Side-chain replacements in a nanobody against a DUF3846 protein

The target was a DUF3846 domain-containing protein from Actinomycetes, possibly one domain of a longer chain.

Target sequence: MSNLFRAVTIDVDGNAEAVQWDTTTGTLTHLQQAVGGLVDLVALHEHVTMWVNDEGIVKGMPMNIVATSIARGFGFTHQPYFGTAVFTGGGDEEGETLGLSEQHVEALMNLARLAQLQLA

Starting nanobody, numbered sequentially along the chain: EVQLVESGGGLVQAGGSLRLSCAASGSIFSRHPRRWYRQAPGKQRELVASITYRGITYYVDSVKGRFTISRDNAENTLYLQMNSLKPEDTAVYYCWDKEGAQGLTEYWGQGTQVTVSS

Folding the sequences together gives this model.
Amino acid sequence: MSNLFRAVTIDVDGNAEAVQWDTTTGTLTHLQQAVGGLVDLVALHEHVTMWVNDEGIVKGMPMNIVATSIARGFGFTHQPYFGTAVFTGGGDEEGETLGLSEQHVEALMNLARLAQLQLA
Amino acid sequence: EVQLVESGGGLVQAGGSLRLSCAASGSIFSRHPRRWYRQAPGKQRELVASITYRGITYYVDSVKGRFTISRDNAENTLYLQMNSLKPEDTAVYYCWDKEGAQGLTEYWGQGTQVTVSS
Repeated sequence: MSNLFRAVTIDVDGNAEAVQWDTTTGTLTHLQQAVGGLVDLVALHEHVTMWVNDEGIVKGMPMNIVATSIARGFGFTHQPYFGTAVFTGGGDEEGETLGLSEQHVEALMNLARLAQLQLA
Repeated sequence: EVQLVESGGGLVQAGGSLRLSCAASGSIFSRHPRRWYRQAPGKQRELVASITYRGITYYVDSVKGRFTISRDNAENTLYLQMNSLKPEDTAVYYCWDKEGAQGLTEYWGQGTQVTVSS
């Protein structure tokens, strides 16, 4: 019985990647490794959470134009976001981070592609 | 004007416990990580613990298993439960908050002194 956890990573160059993590021991290590440090979250939707490096601005990470565009599409238009972004599902009743559904992975990959095309 | 006010510090014997609180006043709404830092005399200020809005925690190694950070989002209050205190935990403890994700605007409390006698 596998414990596969679906996420989407989008780096500062706009490269989107669908990933599957083994989260038997939790999700935090994967999130921290992907963003390069302590994590901050933006709850974009009940079933979609965006994770970024908590210190992305202080550490001088580049603006993530694609992730910022996606967040704006969810109505988060008040700030840009910096560094690699990771997208997961929402939280369960115990506060644990859930993986994305296959449908949400596909939707996020399409949104990333569209945002990248608009930059070109 | 946003102000953070720490409380709960004091003098305690080694092995004892303290619970720090940080109340926010003013128009602050934080859906982003909140933190406790500490600074011992003659030392640089160091991160102690961090907690996200959804309750995901991080601790520096020296306090893991002994300290518990928590937050009450409805009351806009941050807590640090400190158990099994050691003399090396002696420091001024500061709460930290931010406005906006990724550290766009930072707020600091005035600090509360924790002194652990051996």

The site on the target combined acidic residues (D40, D54, E55) with hydrophobic ones (L28, L41, W51, I57, F82) and a loop bearing Q79. All structures and binding effects here were computed, and only experiments could confirm them. The starting nanobody was the first working design.

The first mutant, E106→A in CDR3, was predicted to bind more weakly than the working design. E106 had made no steady target contact, yet without it the binder could not be placed reliably. The contacts did not explain this, and E106 stayed.

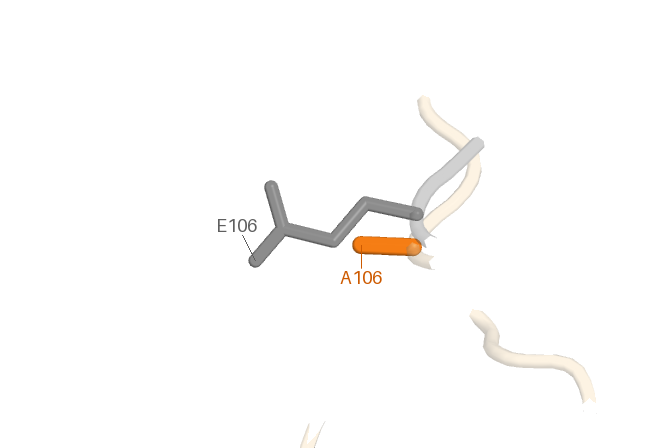
E106→A, with no target residue near enough to draw; close-ups show old side chains in gray, new ones in orange and target residues in blue. In every panel, a dashed line is a polar contact in that particular model; a bond that most other predictions lack is treated as absent in the text.

For P33→S in CDR1, predicted binding improved greatly. Proline had only rested against target D40 and D54. Serine still touched D40, hydrogen-bonded to it through the backbone and also bonded to D54, although binder Q102 lost its backbone bond to D40. Unlike proline, serine offers a backbone NH and a hydroxyl, which probably suited these carboxylates. This mutant became the working design.

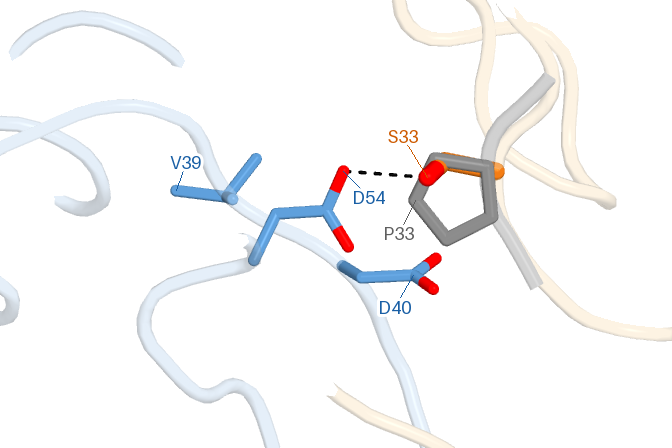
P33→S beside target V39, D40 and D54.

The computed verdict on R54→L in CDR2 was strongly detrimental. Arginine had lain against target L41, T49 and G90 and hydrogen-bonded to T49. Leucine touched L41 and W51 instead, and binder S33 lost its packing on D40. Hydrophobic contact apparently could not replace arginine's reach and polar tip, so R54 was kept.

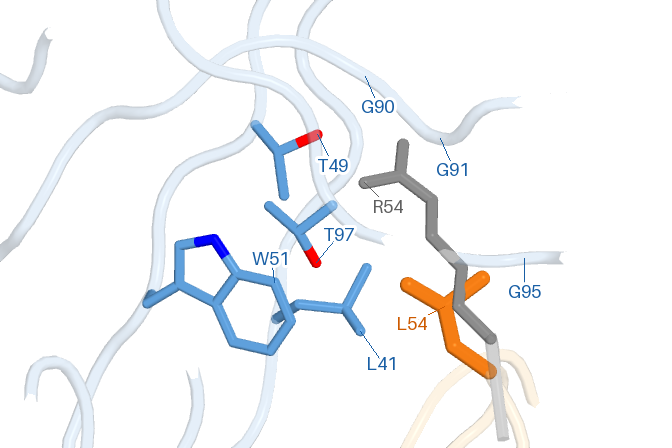
R54→L near target L41, T49, W51 and G90.

The CDR3 mutant L104→T was predicted to perform on par with the working design. Leucine had touched target I57 and Q79, while threonine reached only I57, suggesting that this Q79 contact mattered little. The replacement was not adopted.

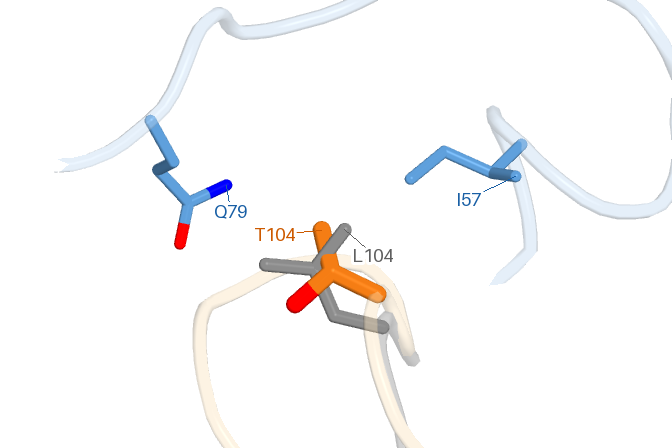
L104→T with target I57 and Q79.

With S33→T, I56→L, G103→L and L104→W, spread over all three CDRs, the binder was expected to grip less well. T33 gained hydrogen bonds to target D40 and the V39 backbone but lost the one to D54. L56 sat against target L28 and W51 as isoleucine had, L103 reached Q79, and W104 held I57 but not Q79. No single replacement could be blamed, and the set was dropped.

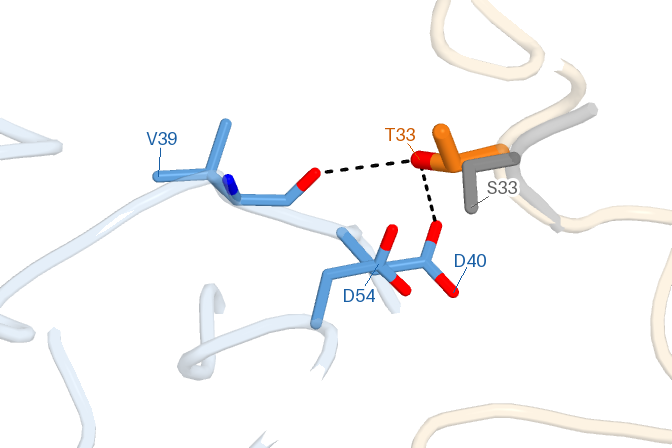
S33→T with target V39, D40 and D54.

With G100→S in CDR3, predicted binding was worse. Glycine had only grazed target Q79. Serine hydrogen-bonded to it, but binder A101 lost contact with target Y81. The loop may have needed glycine's flexibility or small size more than another bond, and G100 remained.

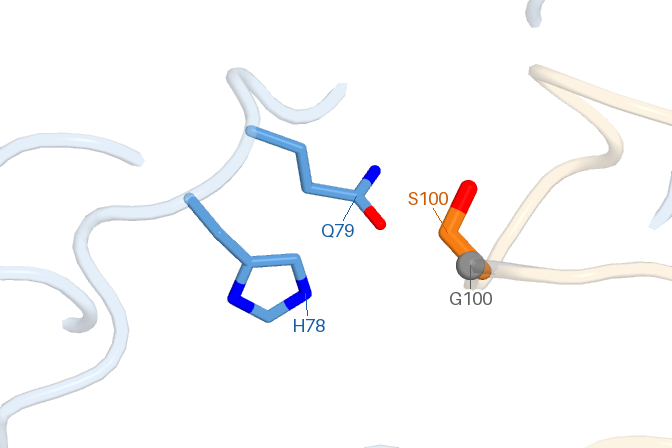
G100→S near target H78 and Q79.

A mutant combining H32→N and S33→K in CDR1 with A101→Y and Q102→G in CDR3 was predicted to bind far more weakly. It had no dependable placement on the target. The replacements removed the S33 hydroxyl and the Q102 side chain, which had nestled against target V52, I57 and F82 and bonded to the N53 and F82 backbones. Either loss might have mattered, and the set was discarded.

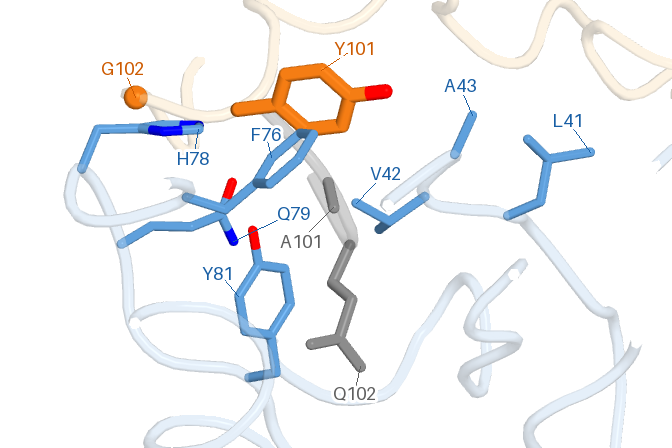
Q102→G and A101→Y, laid onto the earlier design's pose, near target V42, Q79 and Y81.

For A101→Y alone, modelled binding persisted essentially unchanged. Tyrosine kept alanine's backbone bond to target Q79 and its contact with Y81, and added packing against V42 and Q79. There was apparently room for a ring but no reward, so this replacement alone was unlikely to explain the preceding loss. A101 stayed.

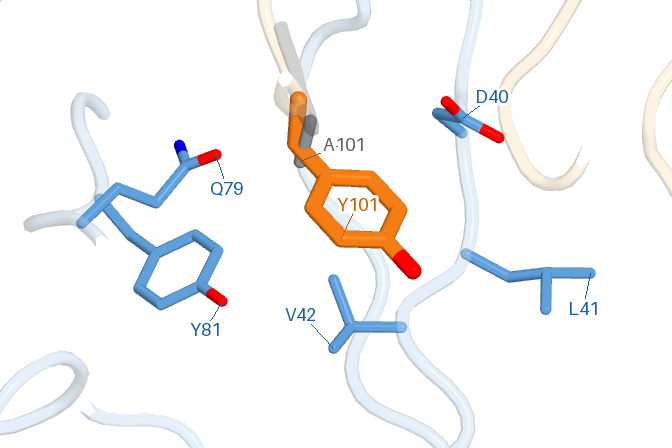
A101→Y among target V42, Q79 and Y81.

The combination of H32→N in CDR1, I56→L and T57→A in CDR2, and E106→A in CDR3 was computed to be beneficial. The replaced positions changed little: N32 skimmed target D40, L56 kept L28 and W51, A57 skimmed L28, and A106 had no steady partner. Elsewhere, binder S33 traded its bond to target D54 and its packing on D40 for new hydrogen bonds to D40 and the V39 backbone. Binder Y58 gained target L28, while binder A101 lost target Y81. A small shift in seating may have helped, but no single replacement could take credit. All four entered the working design, including E106→A, which had been unfavorable alone.

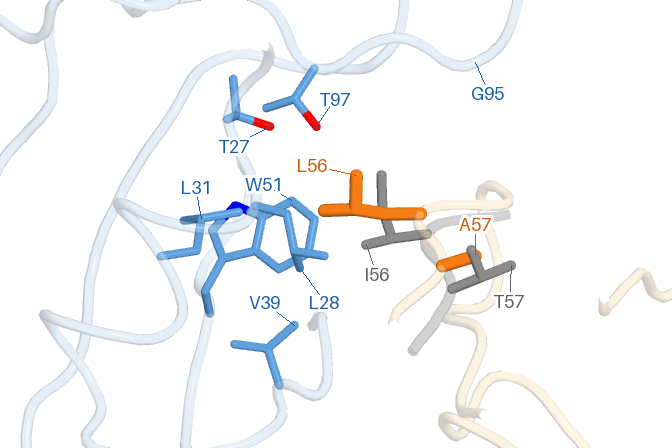
I56→L and T57→A near target L28, L31 and W51.

R35→H, in CDR1, was predicted to perform far worse than the working design. Arginine had formed salt bridges with target D54 and E55, and the mutant had no reliable bound arrangement. Histidine is shorter and mostly uncharged at neutral pH, so it probably could not serve this acidic pair. It was rejected.

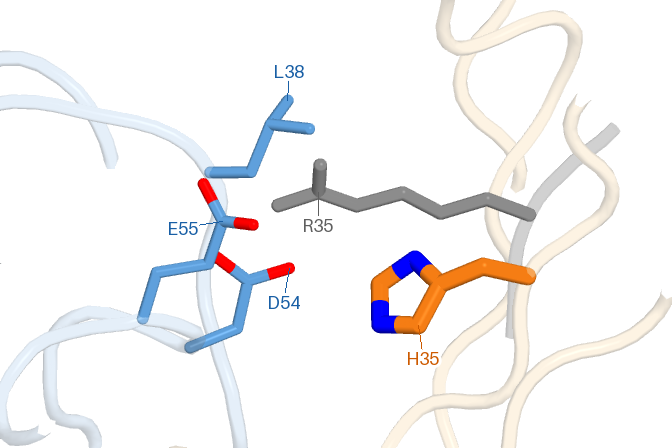
R35→H with target L38, D54 and E55.

With R35→V, the expected grip was also much poorer, again without a credible placement. Valine offers neither charge nor hydrogen bonds to target D54 and E55. Both replacements pointed to a need for a long, positive side chain, and R35 was retained.

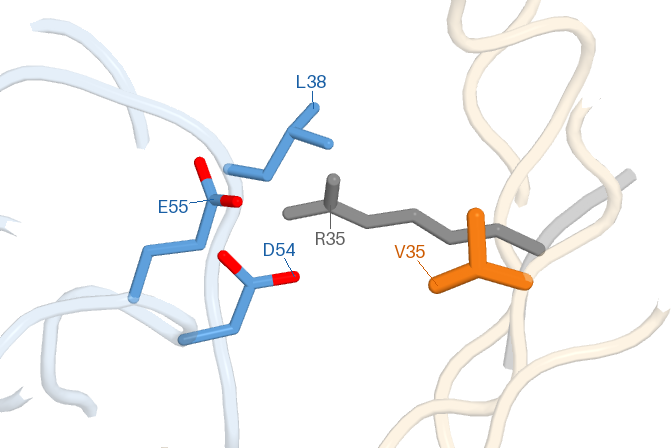
R35→V with target L38, D54 and E55.

With G100→E in place, predicted binding fell sharply. Where glycine had brushed target Q79, glutamate left the complex unresolved. As with serine, a side chain may have disturbed the loop, and negative charge near an acidic site could have added to the cost. Glycine stayed.

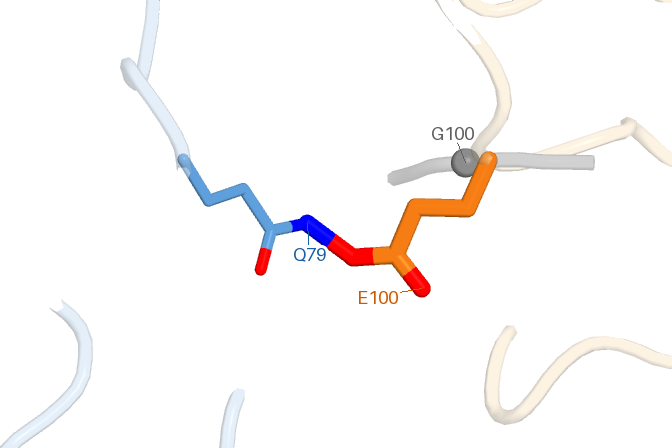
G100→E beside target Q79.

The CDR2 mutant L56→V was predicted to bind about as well as the working design. The shorter valine kept target L28 but lost W51, while binder Y58 gained contact with target Q32. This patch seemed tolerant of different aliphatic side chains. L56 remained.

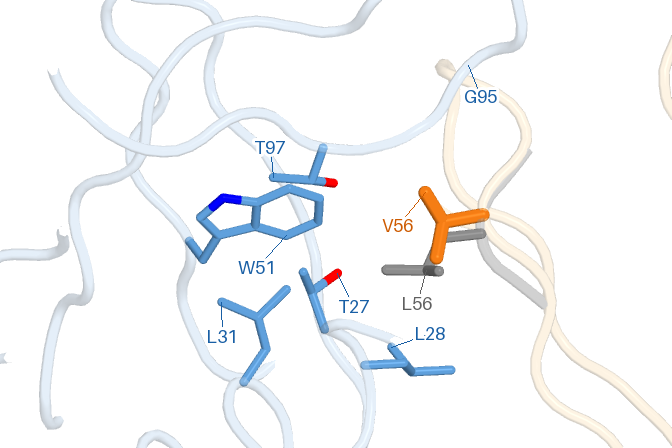
L56→V near target L28, L31 and W51.

For G103→E in CDR3, computed binding deteriorated. Glycine had lightly touched target D54 and V58, whereas glutamate hydrogen-bonded to target H78. Binder K98 gained a salt bridge with target D54, and binder A101 met D40. However, binder S33 lost its bond to the target V39 backbone and its own backbone bond to D40, and binder R35 no longer packed against E55. The gains apparently came at the expense of CDR1, and the mutant was set aside.

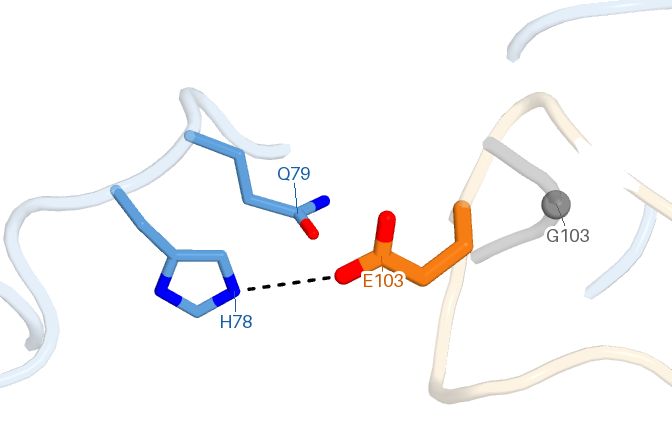
G103→E near target H78 and Q79, with the old binder laid onto the new pose.

R54→Q was judged strongly detrimental to predicted binding. Arginine had spanned target L41, T49, G90 and G91. Glutamine kept only L41 and hydrogen-bonded to T97 instead of T49. Polarity without arginine's length and charge seemed insufficient, so R54 stayed.

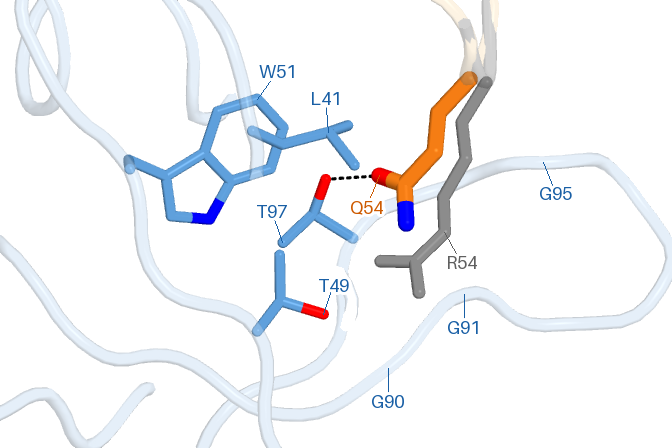
R54→Q with target L41, T49, G90, G91 and T97.

The mutant carrying S33→N, S50→G, A101→N and Q102→N, across all three CDRs, performed far worse in the predictions. No trustworthy complex emerged. S50 had hardly touched the target, but S33, A101 and Q102 had all hydrogen-bonded to it. Asparagine at 102 may have been too short to reach the target N53 and F82 backbones, though the effects could not be separated. None was kept.

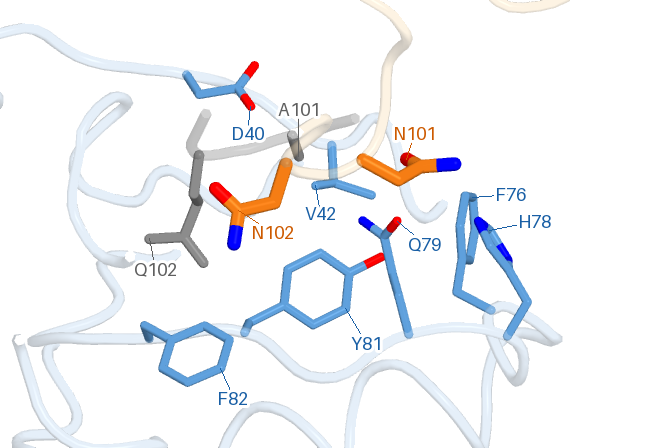
Q102→N and A101→N near target D40, Q79, Y81 and F82.

With R54→G, the modelled grip weakened greatly. Glycine only grazed target L41 and G95, giving up arginine's packing and its bond to T49. As with leucine and glutamine, the likely cost was failure to span this surface, and arginine was retained.

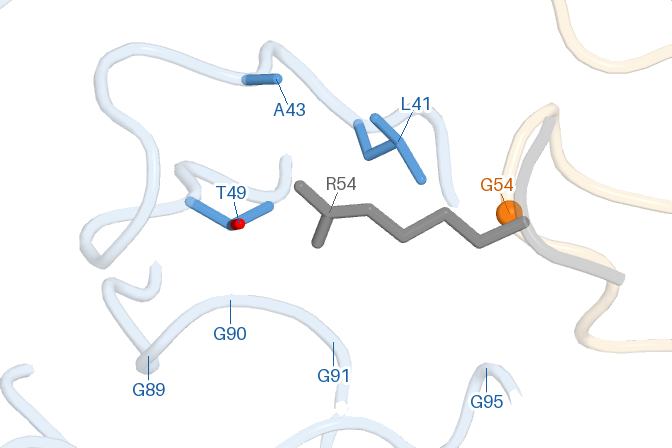
R54→G near target L41, T49, G90, G91 and G95.

With N32→T and S33→L in CDR1, T52→F in CDR2 and Q102→G in CDR3, predicted binding was far worse. The binder again could not be placed with confidence. N32 and T52 had been marginal contacts, while S33 and Q102 lost their hydrogen-bonding side chains. Those losses or the bulk of phenylalanine could have been responsible, and the set was dropped.

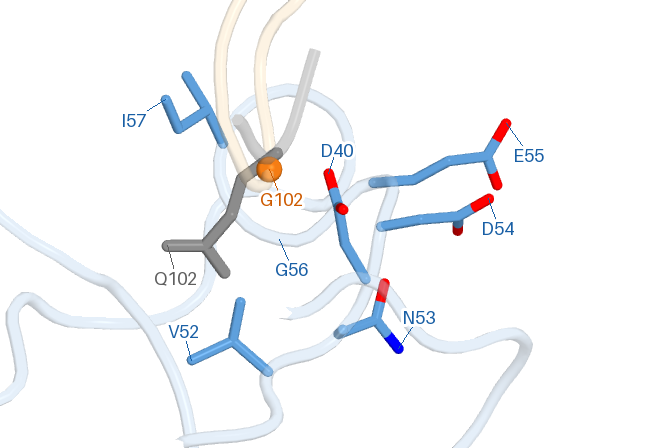
Q102→G near target D40, V52, N53 and I57.

The best design overall carried H32→N, P33→S, I56→L, T57→A and E106→A. It was predicted to bind far better than the start, with a confidently modelled interface.

Final sequence: EVQLVESGGGLVQAGGSLRLSCAASGSIFSRNSRRWYRQAPGKQRELVASITYRGLAYYVDSVKGRFTISRDNAENTLYLQMNSLKPEDTAVYYCWDKEGAQGLTAYWGQGTQVTVSS

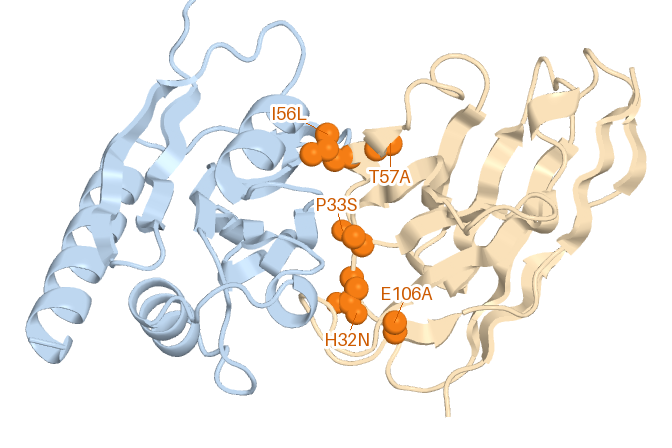
The final complex, with the target in pale blue, the binder in pale orange and side chains that differ from the start as orange spheres.

The predictions favored a binder that met the target's acidic patch with positive charge and hydrogen-bond donors: R35 against D54 and E55, serine at 33 beside V39 and D40, and the untested K98 against D40. They also favored arginine at binder position 54, stretching across target L41, T49, G90 and G91. Binder Q102 appeared to anchor CDR3 among target V52, I57 and F82, although it was never replaced alone. An aliphatic residue at binder 56 suited target L28, and binder positions 101 and 104 tolerated some variation. The predictions argued against shortening or neutralizing either arginine and against adding side chains at binder G100 or G103, even when these brought a new hydrogen bond.